The target is a STAS domain protein from Methanomicrobiales.

Target sequence: MSAEITIIEGTTVVTLPRRFDTDSAPAVEKDLKPVIGRHPDRLLFDFSGTDYISSAGMRVLVKTLHTMKDGGGTVVFSSLNSHVEYVFEIAGFLKIFTICKTREKALKHLKKDG

Starting nanobody, numbered sequentially along the chain: QVQLQESGGGLVQAGDSLRLSCTTSGSTFRPNGRGWFRQAPGEEREFGASITSGGRTYYADSVKGRFTISRDNAKNTVYLQMNSLKAEDTAVYYCAALFVSRVDGAVLDFYWGQGTQVTVSS

A model of the two together, with the target as the first chain:
């Protein structure tokens, strides 16, 4: 239904719902808004539990990415399945953002750069 | 404005092959990606396969190695070749097209066909 948000070693980790779509996107956005409003330095979107993303889910991601960019924060994605990877390729995200195979690799990447 | 029309569904036996086609009308239409989803009774629509405008393909684990997506851009058509069909493949198969719209921020538009029934009997 909504995202799970926690802090691991100074990184804000957002675990997205199974279906990140029209039904879940408003709740995810509501939960994200106060967290992103604090301008965290490092943000990880963990897709390990996500099977599907729609236009509504992508819009929430795009809004979040703009806010993080404005605050100077770094965003990384992890654990994309084939469908989400396809959507990310179409959106141009694969060329712009760091995509890690696992959460653990993403956390390591964010610590190394920050 | 944009219509996707699936064809090629039907009743087949387990082990058979079937080829689905999806033709896009609206002659200037050029999606950034095309794909196939499926929905069995009582289940959510699930991803099957997709192909980008650049020709890169993606497959769900459940169909990888058995299904092949391809395209004919001159005919504005995408195909799904389904080999070694199983009873579990029984579903309504939906063609999908995906666009990146020009708006403040990236916006994706999904277009869906009406679906074609594939039934695999044992």
């Amino acid at each position: 239904m909504s995202a799970e948000i926690t802090i691991i070693e100074g990184t804000t980790v957002v675990t997205l719902p199974r279906r990140f779509d029209t039904d879940s996107a408003p709740a995810v956005e509501k939960d994200l808004k106060p967290v992103i409003g604090r301008h965290p330095d490092r943000l990880l979107f963990d897709f390990s539990g996500t099977d599907y993303i729609s236009s509504a889910g992508m819009r929430v991601l795009v809004k979040t990415l703009h806010t993080m960019k404005d605050g100077g924060g770094t965003v990384v994605f992890s654990s994309l399945n084939s469908h989400v990877e396809y959507v990310f390729e179409i959106a141009g995200f694969l060329k712009i953002f760091t995509i890690c195979k696992t959460r653990e690799k993403a956390l390591k990447h964010l610590k190394k750069d920050g | 404005q944009v219509q996707l029309q699936e064809s090629g569904g039907g009743l087949v036996q387990a082990g058979d092959s079937l080829r689905l086609s999806c033709t896009t009308s609206g002659s200037t239409f050029r999606p950034n990606g095309r794909g196939w989803f499926r929905q069995a009774p009582g289940e959510e629509r699930e991803f099957g396969a997709s192909i980008t405008s650049g020709g890169r393909t993606y497959y769900a684990d459940s169909v990888k190695g058995r299904f092949t997506i391809s395209r004919d851009n001159a005919k504005n058509t995408v195909y799904l070749q389904m080999n070694s069909l199983k009873a579990e493949d029984t579903a309504v198969y939906y063609c999908a097209a995906l666009f990146v719209s020009r708006v403040d921020g990236a916006v994706l538009d999904f277009y869906w066909g009406q679906g074609t029934q594939v039934t695999v009997s044992s």

All structures and outcomes below come from computational prediction, and none has been measured in an assay.

Summary for R34G+S50D+T52F+F110L: a large predicted setback against the starting design. Originally, binder Arg34 (CDR1) makes a backbone hydrogen bond to target Tyr86, binder Ser50 and Thr52 (CDR2) lie against the same ring, and binder Phe110 (CDR3) meets target Ser54. The mutant cannot be placed reliably on the target. Added charge and bulk beside Tyr86 may be responsible, but no mutation is tested alone.

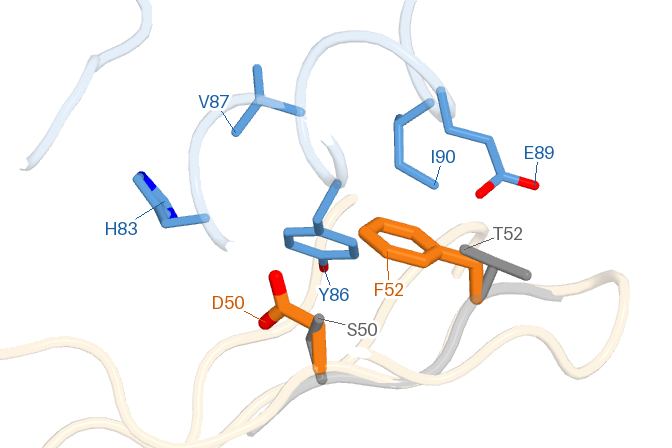
T52F and S50D laid onto the earlier pose near target Tyr86 and Ile90, with old side chains gray, new ones orange and target residues blue. Here and below, any dashes link polar atoms that lie close in one sampled model; the text counts only contacts that most of the models share.

For N32S+A106Q, predicted binding goes down. Binder Asn32 (CDR1) rests on target Ile90, while binder Ala106 (CDR3) only grazes target Val62. The mutant's binding mode is uncertain, so shortening one side chain cannot be distinguished from enlarging the other.

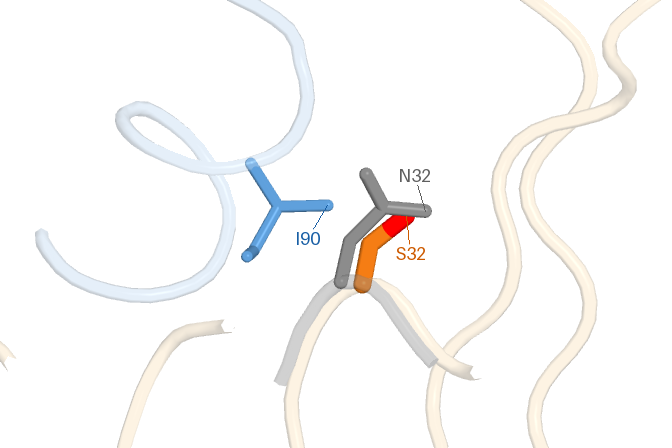
N32S beside target Ile90.

If we introduce T52A, we see much looser predicted binding. Binder Thr52 contacts target Tyr86 and Ile90, and with alanine no dependable pose emerges. The branched threonine may fill space beside these helical residues or support the shape of CDR2.

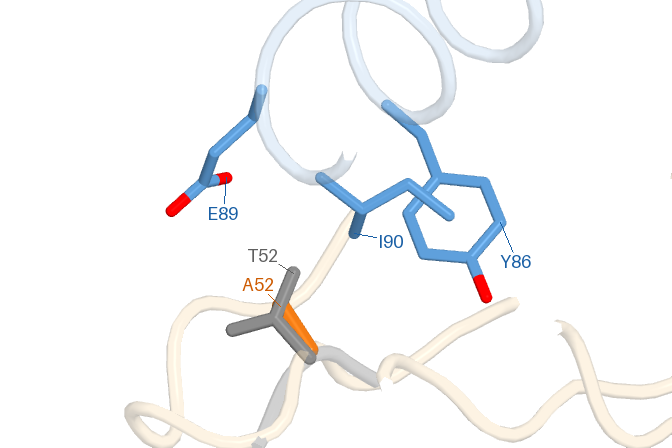
T52A with target Tyr86, Glu89 and Ile90.

Under Y58H, the predicted affinity moves sharply downward. Binder Tyr58, in CDR2, lies across target Ser82, Glu85 and Tyr86 and hydrogen-bonds to Glu89. The histidine mutant has no well-defined placement, suggesting that its smaller, more polar ring covers this stretch of helix poorly.

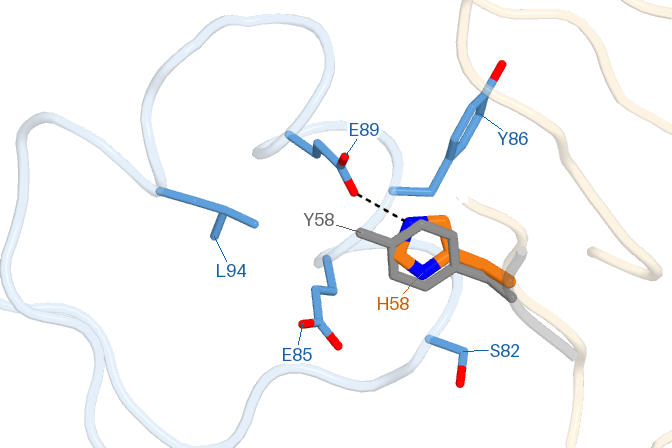
Y58H with target Ser82, Glu85, Tyr86 and Glu89.

The binding outlook for V107G is likely positive. Binder position 107, in CDR3, makes no persistent target contact as either valine or glycine, so contacts do not explain the gain. Glycine may let the loop settle more easily. This mutant replaces the start as the working design.

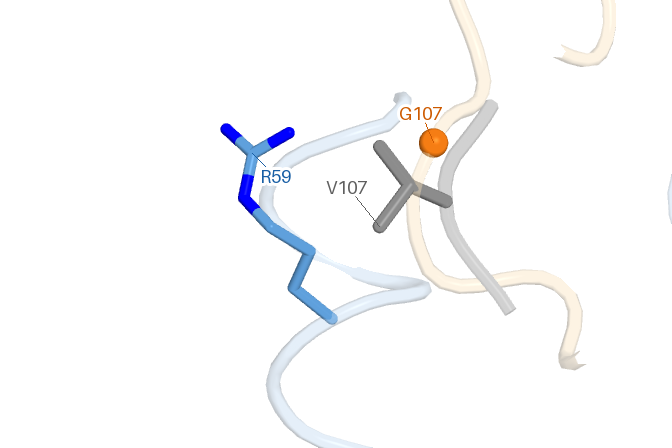
V107G near target Arg59.

In summary, G33I is a major predicted setback. Binder Gly33 (CDR1) sits at the edge of contact with target Tyr86 and Ile90, and the isoleucine mutant yields no trustworthy complex. Although a hydrophobic group might seem to suit these neighbors, there may be no room for it, or the loop may need glycine's backbone freedom.

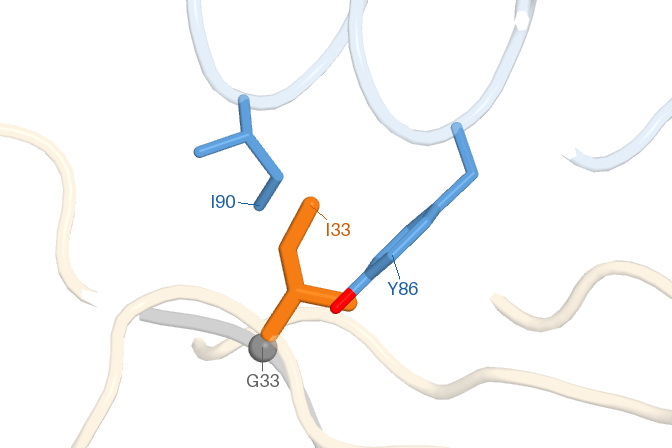
G33I laid onto the earlier pose, with target Tyr86 and Ile90.

With Y58P, predicted binding goes down steeply. In the working design, binder Tyr58 lies against target Glu85, Tyr86 and Glu89; with proline, the pose is unresolved. Proline removes both the broad ring and the backbone NH, so it probably costs contact surface and may distort CDR2.

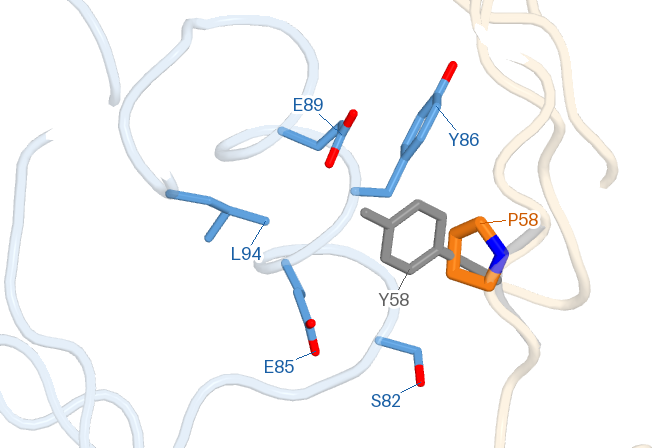
Y58P laid onto the earlier pose, with target Glu85, Tyr86 and Glu89.

Introducing G33F+R56K gives far looser modelled binding. Binder Gly33 skims target Tyr86 and Ile90, and binder Arg56 (CDR2) forms a salt bridge with target Glu89. The mutant has no reliable placement. Lysine retains the positive charge, and the G33I result makes bulk at position 33 the likelier cause, although neither mutation is isolated.

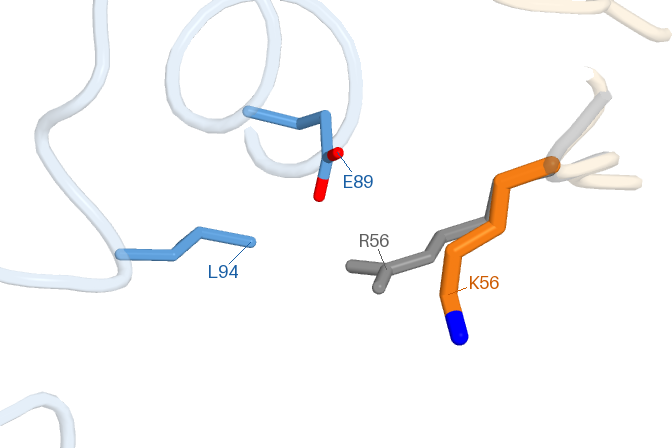
R56K laid onto the earlier pose, with target Glu89 and Leu94.

Under L108Q, the computed affinity moves far downward. Binder Leu108 (CDR3) nestles against target Ser55 and Met58 and makes a backbone hydrogen bond to Ser55. The glutamine mutant is not placed with confidence. Since glutamine could offer the same backbone bond, the loss probably comes from putting a polar amide in a largely hydrophobic site.

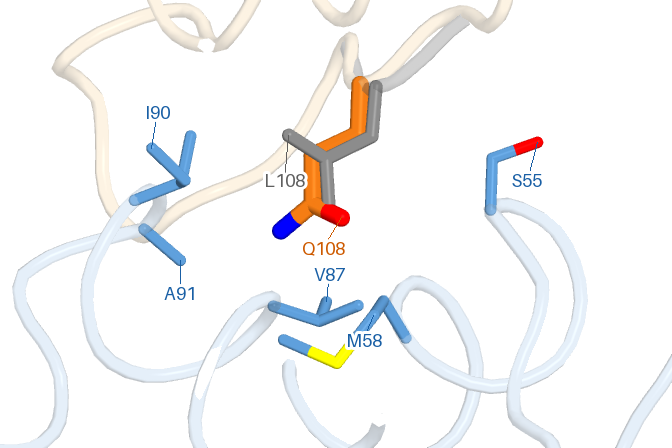
L108Q with target Ser55, Met58, Val87, Ile90 and Ala91.

The predicted outlook for R34H+Y58L+G105T+F110L is strongly negative. In the working design, binder Arg34 bonds through the backbone to target Tyr86, binder Tyr58 covers target Glu85, Tyr86 and Glu89, binder Gly105 (CDR3) brushes target Val62 and Ala91, and binder Phe110 meets target His83. No clear binding mode remains. Losing the ring at position 58 fits the earlier results, but the other mutations may contribute.

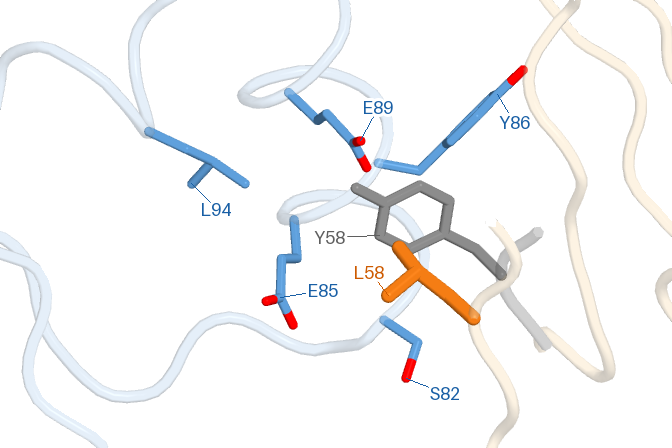
Y58L with target Glu85, Tyr86 and Glu89.

L98R amounts to a large predicted setback. Binder Leu98 (CDR3) sits against target Tyr86 and Ile90, whereas the arginine mutant has no dependable pose. A long, charged side chain is probably costly to bury against this aromatic and aliphatic surface.

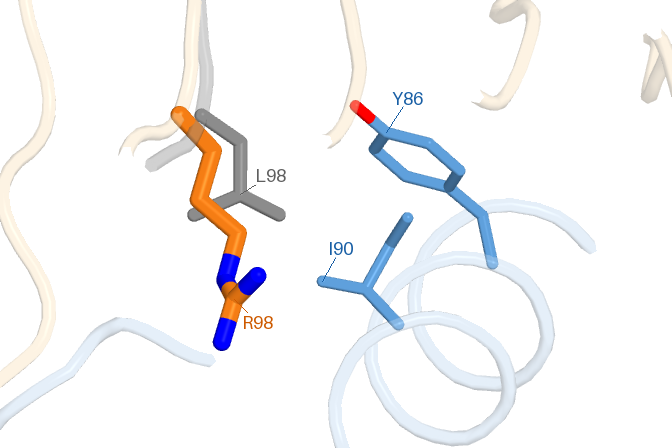
L98R laid onto the earlier pose, with target Tyr86 and Ile90.

For Y58M, modelled binding drops markedly. The contacts of binder Tyr58 with target Glu85, Tyr86 and Glu89 give way to an uncertain placement. Methionine is long and hydrophobic but lacks a flat ring and a hydrogen-bond donor in its side chain, suggesting that hydrophobicity alone is insufficient here.

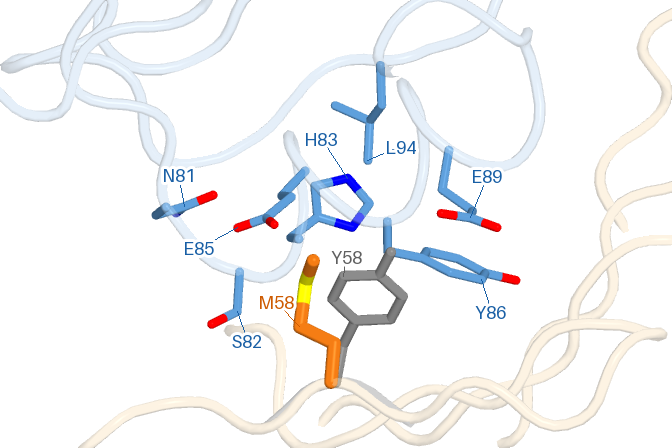
Y58M laid onto the earlier pose, with target Glu85, Tyr86 and Glu89.

If we introduce F110R, we see tighter predicted binding. Binder Phe110 leans on target His83, while arginine instead lies against target Tyr52, in a loop, and hydrogen-bonds to it. Binder Ala106 also gains contact with target Arg59. This part of the target appears to favor a side chain that can form hydrogen bonds. F110R joins V107G in the working design.

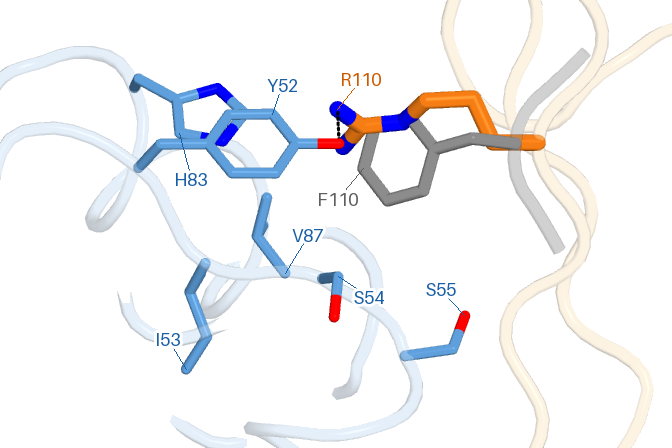
F110R with target Tyr52, Ser54, Ser55 and His83.

Under F99Y+R110E, the predicted affinity moves upward. Binder position 99 (CDR3) has no lasting target contact before or after. Binder Glu110 still hydrogen-bonds to target Tyr52, but now rests against Ser54. The contact of binder Ala106 with target Arg59 is lost, as is the backbone bond of binder Leu108 to target Ser55, so the contacts do not readily explain the gain. Tolerance of either charge at position 110 suggests that hydrogen bonding matters more than the sign of the charge. Both mutations enter the working design.

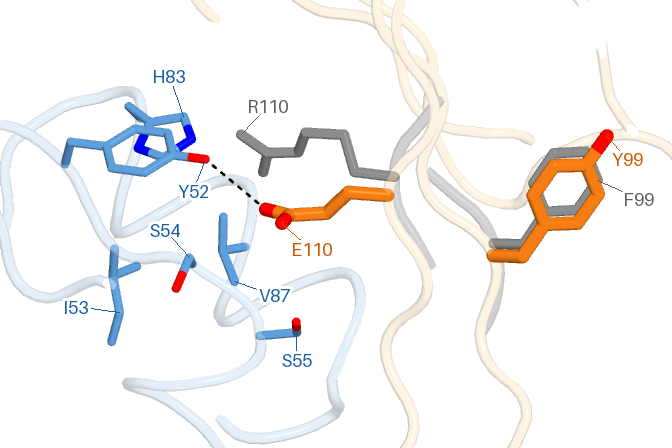
R110E and F99Y, with target Tyr52, Ser54 and Ser55.

The binding outlook for R56N+Y58L+L98I+G105M is predicted to be strongly negative. At binder position 56, salt bridges to target Glu85 and Glu89 give way to a neutral hydrogen bond and contact with Glu89. Binder Leu58 reaches target Glu85 and Tyr86 but loses the tyrosine's contact with Ser82 and its hydrogen bond to Glu89. Binder Ile98 still meets target Tyr86 and Ile90, and binder Met105 only grazes target Val62. Binder Asn32 and Thr52 also lose target Ile90, and binder Phe37 loses target Tyr52. A weaker hold on the glutamates is a plausible cause, though the mutations are not separated.

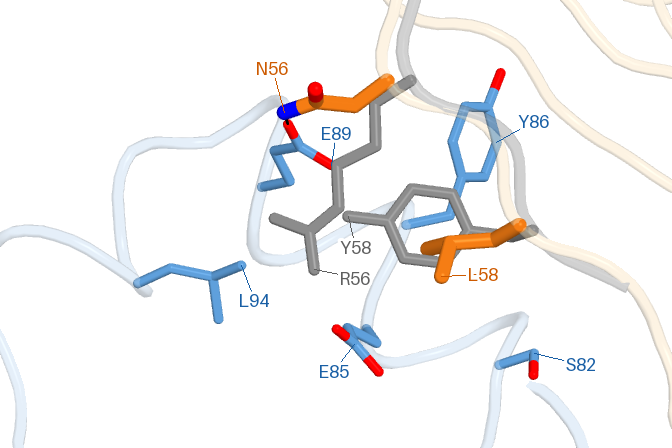
Y58L and R56N with target Ser82, Glu85, Tyr86 and Glu89.

Summary for R30S+Y58W+D104G+L108I: a predicted improvement. Binder Trp58 preserves the tyrosine's coverage of target Ser82, Glu85, Tyr86 and Glu89, while the hydrogen bond shifts from Glu89 to Glu85. Binder Ile108 keeps target Ser55 and trades Met58 for Ile90 and Ala91. Binder position 30 (CDR1) makes no steady contact either way, and position 104 (CDR3) loses its faint contact with target Val62 and Phe93.

Elsewhere, binder Ala106 gains target Ser55 and Arg59, binder Glu110 hydrogen-bonds to target Ser55, and binder Thr52 loses target Tyr86 and Ile90. A large ring with a donor at position 58 and a hydrophobic group at 108 fit the earlier trends, but no single mutation can take the credit. All are carried forward.

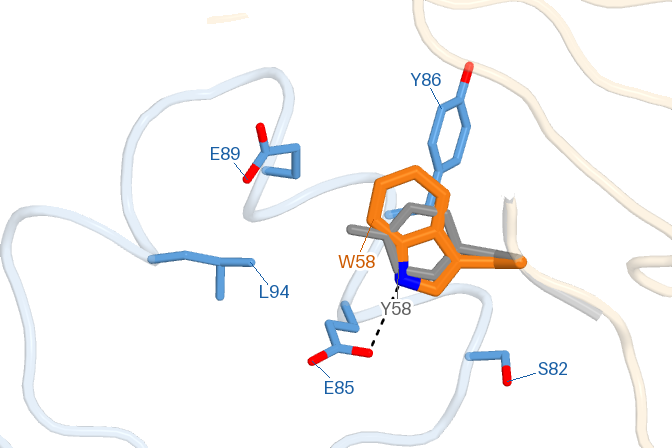
Y58W with target Ser82, Glu85, Tyr86 and Glu89.

This last mutant is the best design overall. Relative to the start it carries R30S+Y58W+F99Y+D104G+V107G+L108I+F110E, and it is predicted to bind far better, with a confidently modelled interface.

Final sequence: QVQLQESGGGLVQAGDSLRLSCTTSGSTFSPNGRGWFRQAPGEEREFGASITSGGRTWYADSVKGRFTISRDNAKNTVYLQMNSLKAEDTAVYYCAALYVSRVGGAGIDEYWGQGTQVTVSS

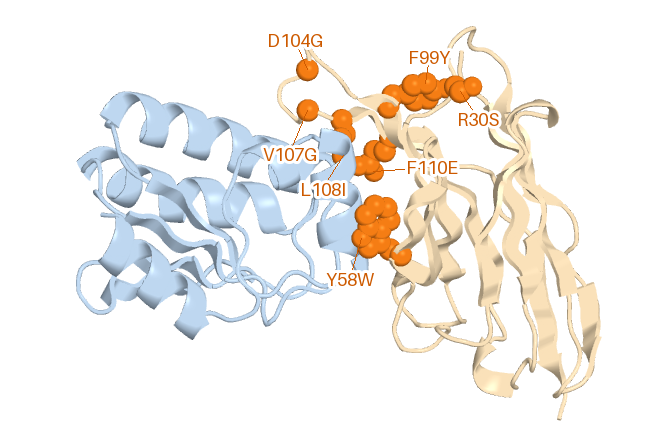
The final complex, with the target pale blue, the binder pale orange and side chains that differ from the start as orange spheres.

The predictions favor a binder that covers the target's helical surface around Tyr86 and Ile90 with mostly nonpolar contacts, supplied here by binder Leu98, Val100 and Ile108, with Asn32 and Ser50 alongside. Target Glu85 and Glu89 appear best served by arginine at binder position 56 and a large aromatic donor, tyrosine or tryptophan, at 58. Near target Tyr52 and Ser55, the models favor a hydrogen-bonding side chain at binder position 110, and they prefer glycine to valine at 107.

Several contacts persist without being tested by mutation. Binder framework residues Phe37 and Phe47 flank target His83, binder Glu44 forms a salt bridge with target Arg18, and binder Arg45 and Tyr59 make backbone hydrogen bonds to target Arg19 and Ser82, respectively.

The predictions argue against bulk at binder position 33, charge at 98, a polar amide at 108, and smaller or non-aromatic residues at 58. They also disfavor alanine at binder position 52, although the threonine's direct contacts are absent from the final model.